The target is SUB0431, a UPF0298 family protein from Streptococcus uberis. The site of interest spans several beta strands, nearby loops and a helical stretch toward the end of the chain.

Target sequence: MFEKQKRVGLVVYLYYNRDARKVHKYGDVYYHSKKGRYLVMYVNQNDLEEKMKELQKLKFVKEAVASAFDEIDHQFVGNLHREAN

The starting design is a helical minibinder of 67 residues: PSPEEERILRLVLEYYVRRARGNPELIEIAREFVEALRRNGITEEHIIIGLHVFMVKVRRARRRAAQ

Here is the predicted structure of the unmutated complex.
Amino acid sequence: MFEKQKRVGLVVYLYYNRDARKVHKYGDVYYHSKKGRYLVMYVNQNDLEEKMKELQKLKFVKEAVASAFDEIDHQFVGNLHREAN
Amino acid sequence: PSPEEERILRLVLEYYVRRARGNPELIEIAREFVEALRRNGITEEHIIIGLHVFMVKVRRARRRAAQ
């Protein structure tokens, strides 16, 4: 029942850019690099393992890689607002 | 975008460029990630996700360059 709604970033590599729309139902797509043929997206951490398995089974997905969240650069993000004010 | 938002985008780009260490492919990706941030909204979640995903690309590029 709790609360920790932590999001995890993924890089989903495609064979073809035209298949990008098919990935949107697996998570929130943040960015599509047409030159690199990949999507950057995020999913809830609780769903990560399931979504990765689903993505990796898709024929049009070349590779899916999760970002490591061992460390978050909170100081950099926090300082952005302090310097503005 | 506001002056504050432009400043934040500049700082984020500088952070990416430092990690790119002169690699032109990574510098292009850094610019694309900053543009994505501008288009999708400059939020803490988007900045953090972009930082971590960018480092995936940096680590892969460094592995390919290692000999």

All structures and binding changes here come from computer prediction, not lab measurement. Each trial mutates the best design so far, called the baseline. At first that is the starting design, which cannot be placed on the target with confidence.

Trial 1. Would you keep or drop Ile47Tyr + Leu51Tyr?

Prediction: Drop it; modelled binding is as poor as before. Two aliphatic side chains in binder helix 3 become larger aromatic ones, but neither version settles on the target, so there are no contacts to compare.

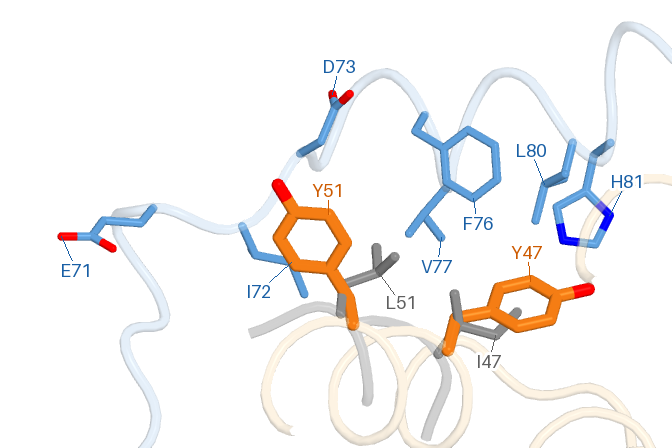
Ile47Tyr + Leu51Tyr, with old side chains in gray, new ones in orange and target residues, including Phe76, Val77 and Leu80, in blue. Each close-up shows one of several predicted models, with close polar atoms joined by dashes; some don't hold up in repeat predictions, and the text doesn't count them.

Trial 2. Does Leu11Glu + Leu13Val + Ile48Arg improve on the baseline?

Prediction: No, expected binding is equally poor. Charges replace hydrophobic side chains in binder helices 1 and 3, and position 13 shrinks, but the binder's placement remains uncertain.

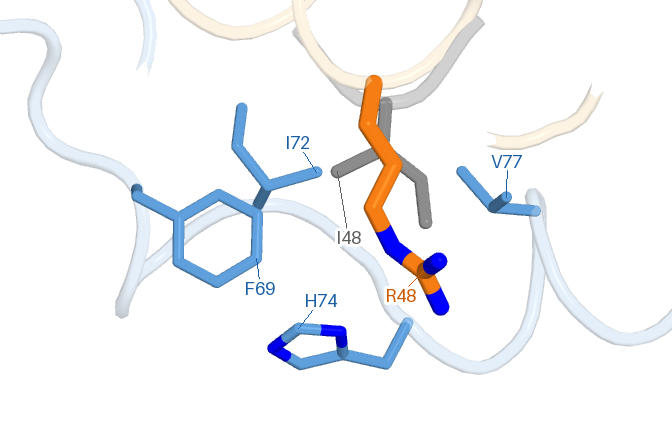
Ile48Arg with target Phe69, Ile72, His74 and Val77.

Trial 3. Where does Glu4Trp + Ile29Val + Ala36Phe stand against the baseline?

Prediction: Level with it, and just as poor. Adding aromatic rings to binder helices 1 and 2 while trimming position 29 produces no dependable interface.

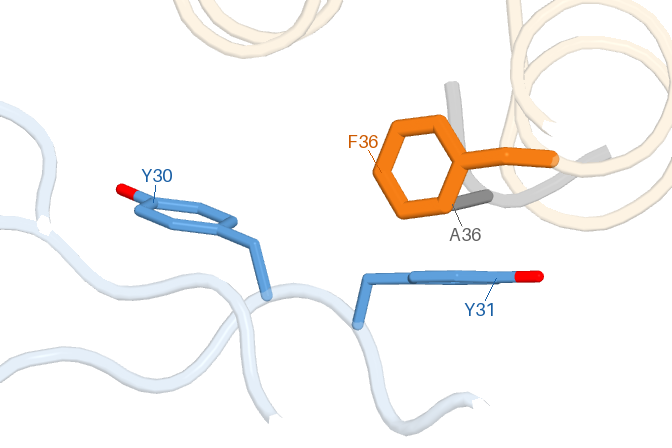
Ala36Phe with target Tyr30 and Tyr31.

Trial 4. Is Val12Tyr + Asn40Ile + Ile48Tyr one to keep or drop?

Prediction: Drop it; computed binding doesn't shift. Tyrosines in binder helices 1 and 3 and a hydrophobic residue in helix 2 still leave the complex unresolved. The starting design remains the baseline.

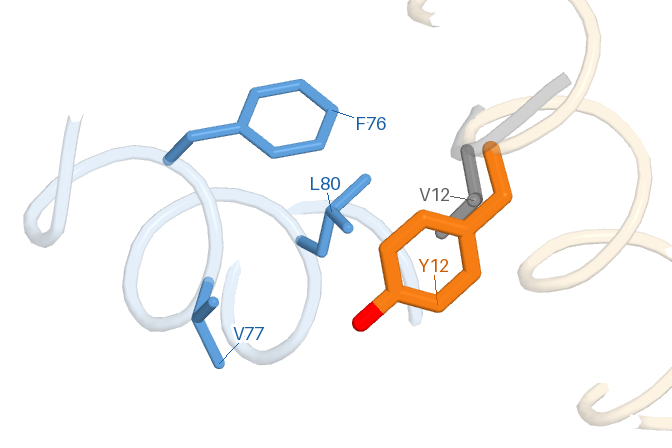
Val12Tyr with target Phe76, Val77 and Leu80.

Trial 5. Does Ile8Leu + Ile49Leu + Lys57Gln improve binding?

Prediction: Yes, predicted binding improves, and the binder now has a defined position. Its Leu8, in helix 1, rests on target Leu80. In helix 3, Leu49 sits against target Val8 and Tyr42, while Gln57 hydrogen-bonds to target Tyr13. Leucine branches farther from the backbone than isoleucine, which may suit both the helices and these hydrophobic surfaces, though no single mutation can take the credit. All three carry forward.

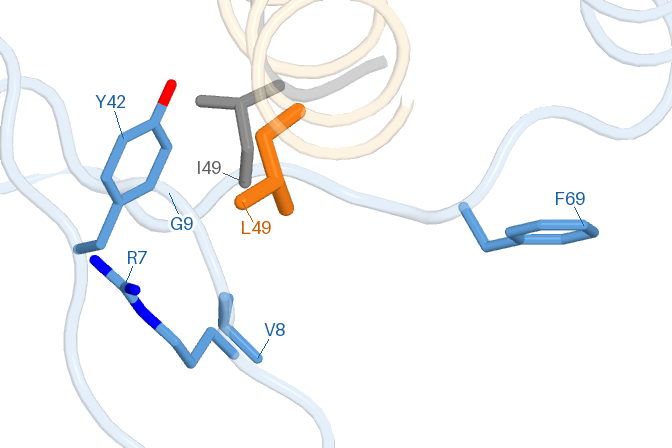
Ile49Leu with target Arg7, Val8, Gly9 and Tyr42.

Trial 6. How does Asn40Arg + Ile42Pro compare with this baseline?

Prediction: It comes out ahead. In binder helix 2, Asn40 lies against target Tyr30 and hydrogen-bonds to its backbone. Arginine does both too, and its longer, positively charged side chain adds a salt bridge to target Asp28 and a hydrogen bond to the backbone of target Val29.

Binder loop position 42 makes no lasting contact before or after, although proline might stiffen the turn. Elsewhere, binder Glu44 gains a hydrogen bond to target His81. Either mutation could contribute, and both join the baseline.

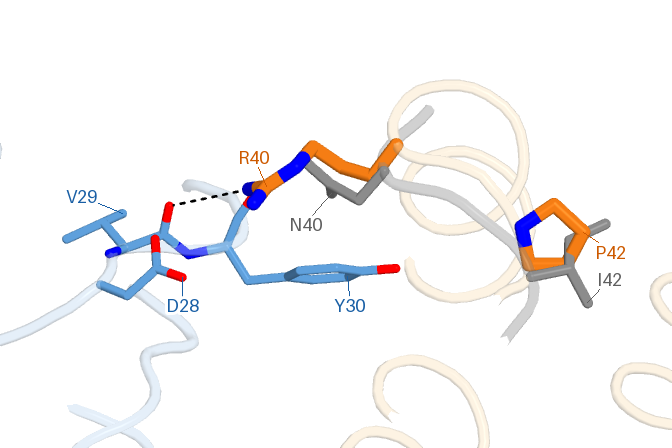
Asn40Arg + Ile42Pro with target Asp28, Val29 and Tyr30.

Trial 7. Would you keep or drop Glu25Arg + His46Gly + His52Asn?

Prediction: Either way; modelled binding is about the same, so the baseline stays. In binder helix 3, glycine gives up most of His46's contact with target Tyr30, and Asn52 trades target Phe69 for Ser67 while retaining Ile72. Position 25, in helix 2, remains off the interface. Some hydrogen bonds vanish elsewhere, perhaps offset by binder Glu45 meeting target Tyr42 and binder Ile48 meeting target Ile72.

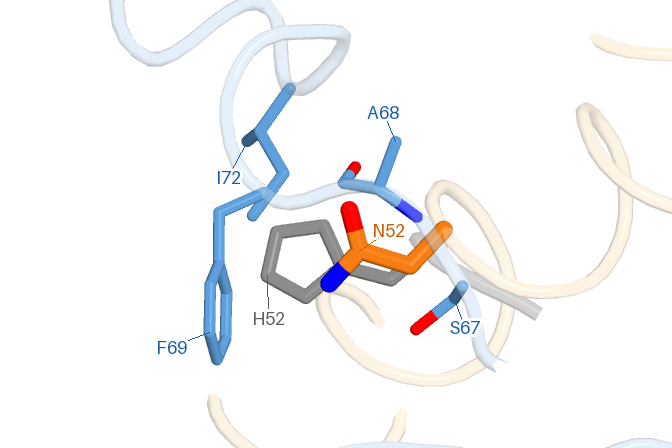
His52Asn with target Ser67, Phe69 and Ile72.

Trial 8. Is binding any better with Arg7Glu + Glu32Asp?

Prediction: No, it is expected to decline. Reversing the charge at position 7 in binder helix 1 removes a salt bridge to target Glu83. In helix 2, Glu32 hydrogen-bonds to target Ser33 and Tyr38, whereas the shorter aspartate bonds to and leans on target Tyr31. Lost charge pairing, shorter reach or both may outweigh the contacts gained elsewhere. Neither mutation is kept.

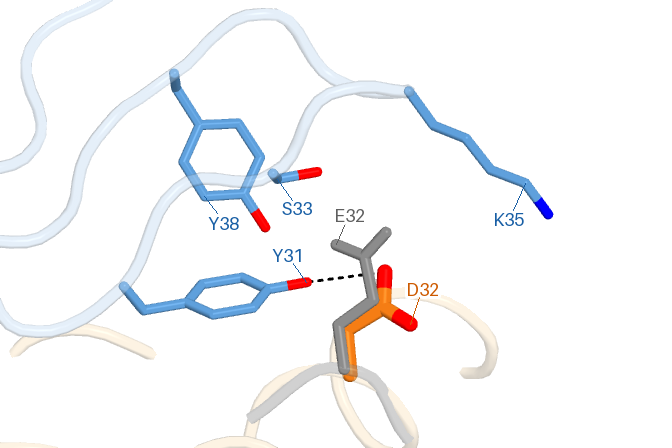
Glu32Asp with target Tyr31, Ser33, Lys35 and Tyr38.

Trial 9. Where does Arg40Asn + His52Asn + Val53Phe land relative to the baseline?

Prediction: About level, and the baseline holds. Back at binder position 40, asparagine still touches target Tyr30 but lacks arginine's salt bridge and backbone bonds. In helix 3, Asn52 exchanges target Phe69 and Ile72 for Ser67. Next door, Val53 covers target Gly9 and Val40, while the larger phenylalanine reaches target Val11, Tyr38 and Val40. That hydrophobic contact, along with new hydrogen bonds elsewhere, may balance the losses.

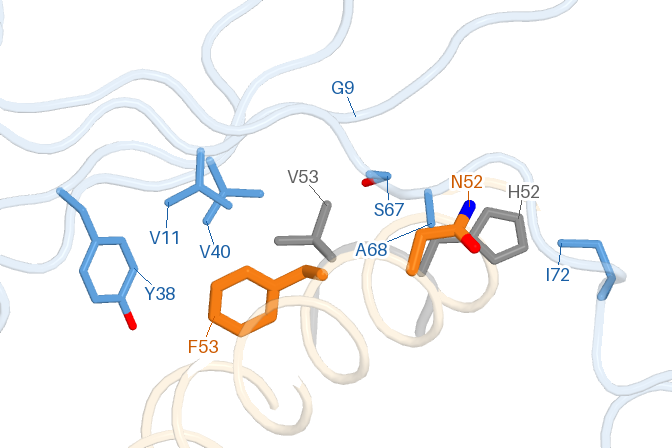
Val53Phe + His52Asn with target Val11, Tyr38, Val40 and Ser67.

Trial 10. Should Arg7Asn + Tyr15Ile + Leu51Ile stay or go?

Prediction: Either would do; computed binding hardly moves, and the baseline is unchanged. Binder position 7 loses its salt bridge to target Glu83. Farther along helix 1, position 15 shifts from target Asp73 and Phe76 to Leu80, and in helix 3, Ile51 only grazes target Phe76, where leucine sat snugly. Binder Arg19 and Ile47 may compensate by meeting target Phe76 and Val77, respectively. The salt bridge seems dispensable in this combination.

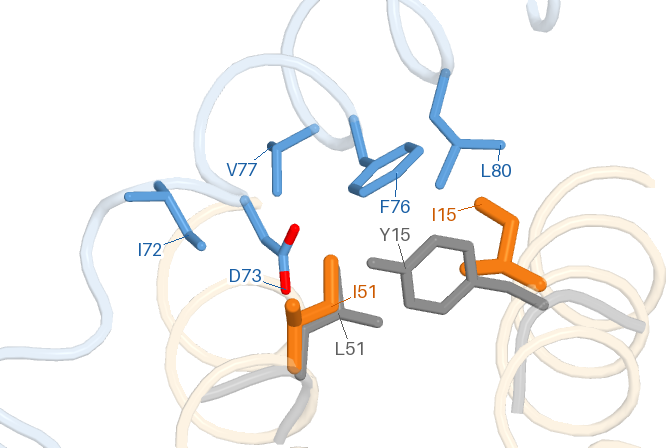
Leu51Ile + Tyr15Ile with target Asp73, Phe76, Val77 and Leu80.

Trial 11. Does Arg40Trp + Leu49Trp + Arg60Trp bind better than the baseline?

Prediction: No, predicted binding falls sharply, and the binder can no longer be placed reliably. In the baseline, binder Arg40 pairs with target Asp28, and Arg60, in helix 3, pairs with target Glu63 while lying on target Tyr13. Tryptophan can form neither salt bridge, and it may be too bulky where binder Leu49 meets target Val8 and Tyr42. The set is discarded.

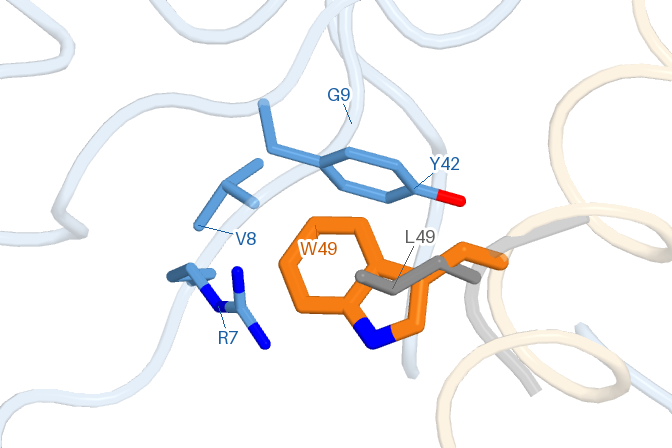
Leu49Trp with target Arg7, Val8, Gly9 and Tyr42.

Trial 12. Where does Leu8Ile + Leu11Glu + Gln57Glu stand?

Prediction: Far behind the baseline, with no trustworthy complex to inspect. In binder helix 1, Leu8 and Leu11 both cover target Leu80, and Leu11 also touches target Glu83. Glutamate there would put a charge beside a hydrophobic residue and another acid. Binder Gln57, which contacts target Tyr13 and Tyr38, also turns acidic, and position 8 changes shape. Any of these could be responsible, and none is kept.

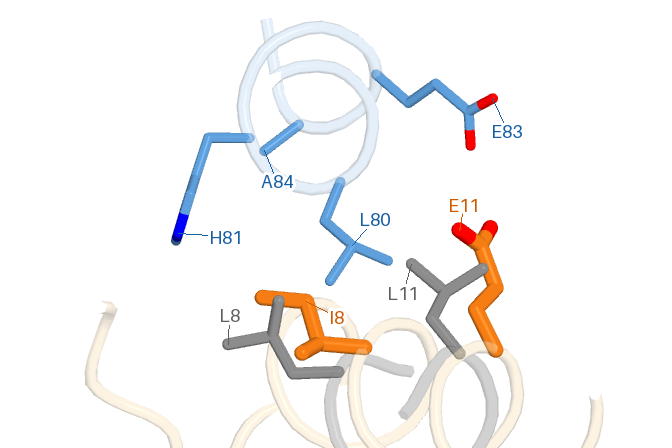
Leu11Glu + Leu8Ile with target Leu80, His81, Glu83 and Ala84.

Trial 13. Would you keep or drop Leu37Trp + Leu49Tyr + Gln57Ile?

Prediction: Drop it; modelled binding suffers badly, and the binder loses its defined position. Its Leu37, in helix 2, only brushes target Tyr30 in the baseline. A large ring there, or at position 49 against target Val8 and Tyr42, could crowd the interface. Isoleucine also cannot supply Gln57's hydrogen bond to target Tyr13.

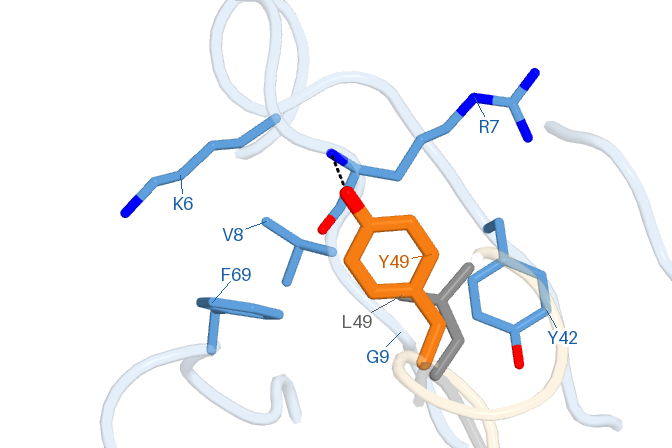
Leu49Tyr with target Arg7, Val8, Tyr42 and Phe69.

Trial 14. Does Glu28Asp + His52Asp + Gln57Phe improve on the baseline?

Prediction: Yes, computed binding improves. Binder position 57 gives up its hydrogen bond to target Tyr13, but the new ring spreads across target Val11, Tyr38 and Val40, a largely hydrophobic patch that plausibly suits it. Binder Asp52 replaces histidine's contacts with target Phe69 and Ile72 with a hydrogen bond to target Ser67, and binder Ile48 takes over against Ile72.

In helix 2, shortening binder Glu28 costs a salt bridge to target Lys35. The individual effects cannot be separated, and all three mutations enter the baseline.

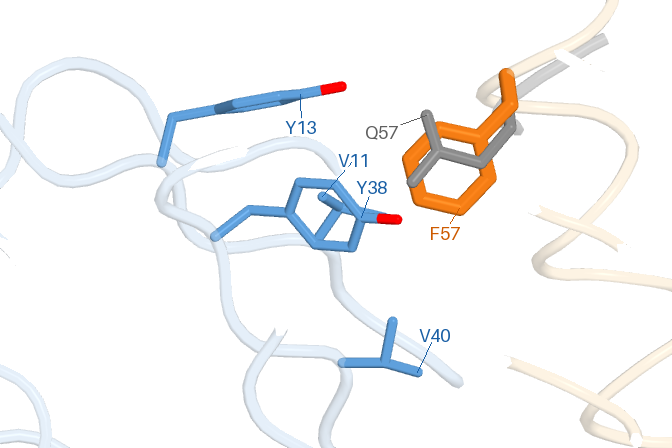
Gln57Phe with target Val11, Tyr13, Tyr38 and Val40.

Trial 15. How does Glu5Asp + Arg40Gln + Val53Glu compare with the updated baseline?

Prediction: It falls far behind, with no reliable placement, and is set aside. Binder Val53 lies on target Gly9 and Val40, where glutamate would probably bury an unpaired charge. Neutral glutamine also cannot keep binder Arg40's salt bridge to target Asp28. Binder Glu5, in helix 1, has no consistent target contact, making its mutation a less likely cause.

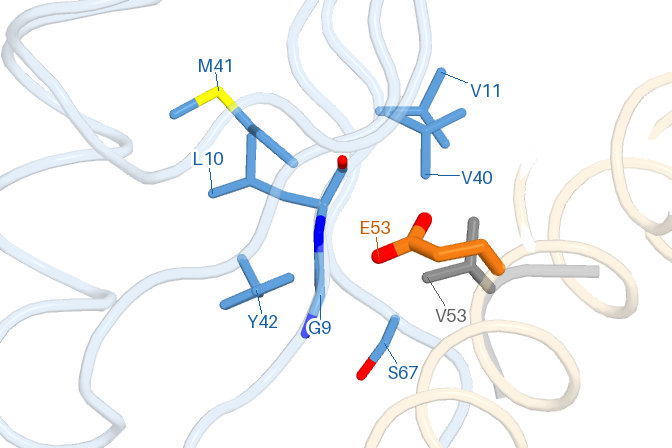
Val53Glu with target Gly9, Val11, Val40 and Tyr42.

Trial 16. Is Leu49Phe + Arg59Asn one to keep or drop?

Prediction: Drop it; expected binding suffers. Binder Leu49 touches target Arg7, Val8 and Tyr42, whereas phenylalanine keeps Tyr42 and moves toward target Gly9, Tyr30 and Val40. Later in helix 3, asparagine loses Arg59's contact with target Phe69. Some contacts form elsewhere, but binder Glu45, His46 and Ile47 lose their respective holds on target Arg7, Tyr30 and Leu80. The ring may be nudging the helix out of place, though it is not tested alone.

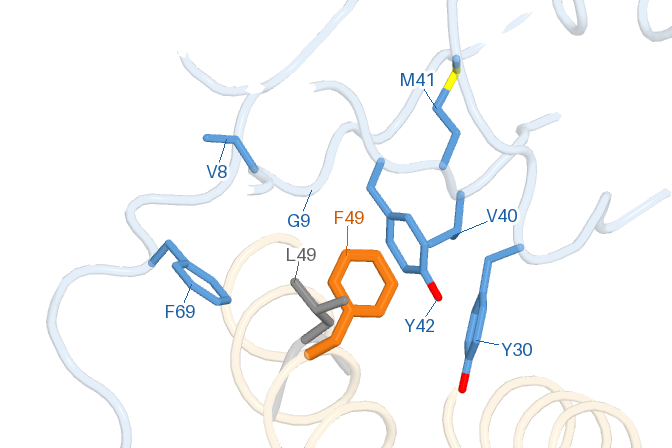
Leu49Phe with target Gly9, Tyr30, Val40 and Tyr42.

Trial 17. Does Tyr15Phe + Glu44Pro + Val53Ala improve binding?

Prediction: No, predicted binding declines, so the baseline stands. Without its hydroxyl, binder position 15 keeps target Phe76 but loses the hydrogen bond to target Asp73. Early in helix 3, proline touches target His81 but forfeits Glu44's hydrogen bond to it and its contact with target Val77. Binder Ala53 scarcely reaches target Val40, and binder Phe57 loses that residue too, suggesting a looser hydrophobic center.

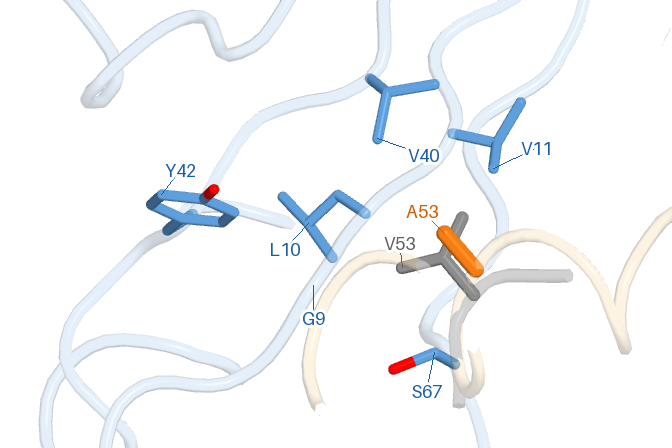
Val53Ala with target Gly9, Val11, Val40 and Ser67.

The best design overall comes from trial 14 and carries Ile8Leu + Glu28Asp + Asn40Arg + Ile42Pro + Ile49Leu + His52Asp + Lys57Phe relative to the start. Its predicted binding is far better than the starting design's, with moderate confidence in the modelled interface.

Final sequence: PSPEEERLLRLVLEYYVRRARGNPELIDIAREFVEALRRRGPTEEHIILGLDVFMVFVRRARRRAAQ

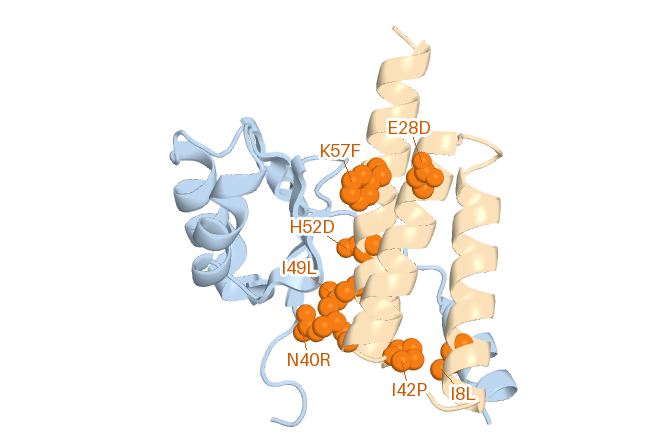
The whole final complex, with the target in pale blue, the binder in pale orange and side chains that differ from the start as orange spheres.

So what does this target want from a binder? Since the mutations come in groups, the lessons for individual positions are inferences. The predictions favor a hydrophobic face on binder helix 3, laid across the target's strands: leucine at 49 against target Val8 and Tyr42, valine at 53 over target Gly9 and Val40, and phenylalanine at 57 on target Val11, Tyr38 and Val40. Phenylalanine also appears tolerable at 53. A second nonpolar cluster, made of binder Leu8, Leu11, Val12, Ile47, Ile48 and Leu51, covers target Ile72, Phe76, Val77 and Leu80.

Around these patches, the predictions favor polar side chains that can reach a partner. Binder Arg40 and Arg60 pair with target Asp28 and Glu63, and binder Glu45 with target Arg7. Hydrogen bonds link binder Glu32 to target Ser33 and Tyr38, and binder Tyr15, Glu44 and Asp52 to target Asp73, His81 and Ser67, respectively. Some of these polar contacts can be traded for others at little computed cost.

The changes to avoid are those found in the designs predicted to bind worse: aromatic rings at binder position 49, glutamate at 11 or 53, a side chain as small as alanine at 53, and the loss of the arginines at 40 and 60 together.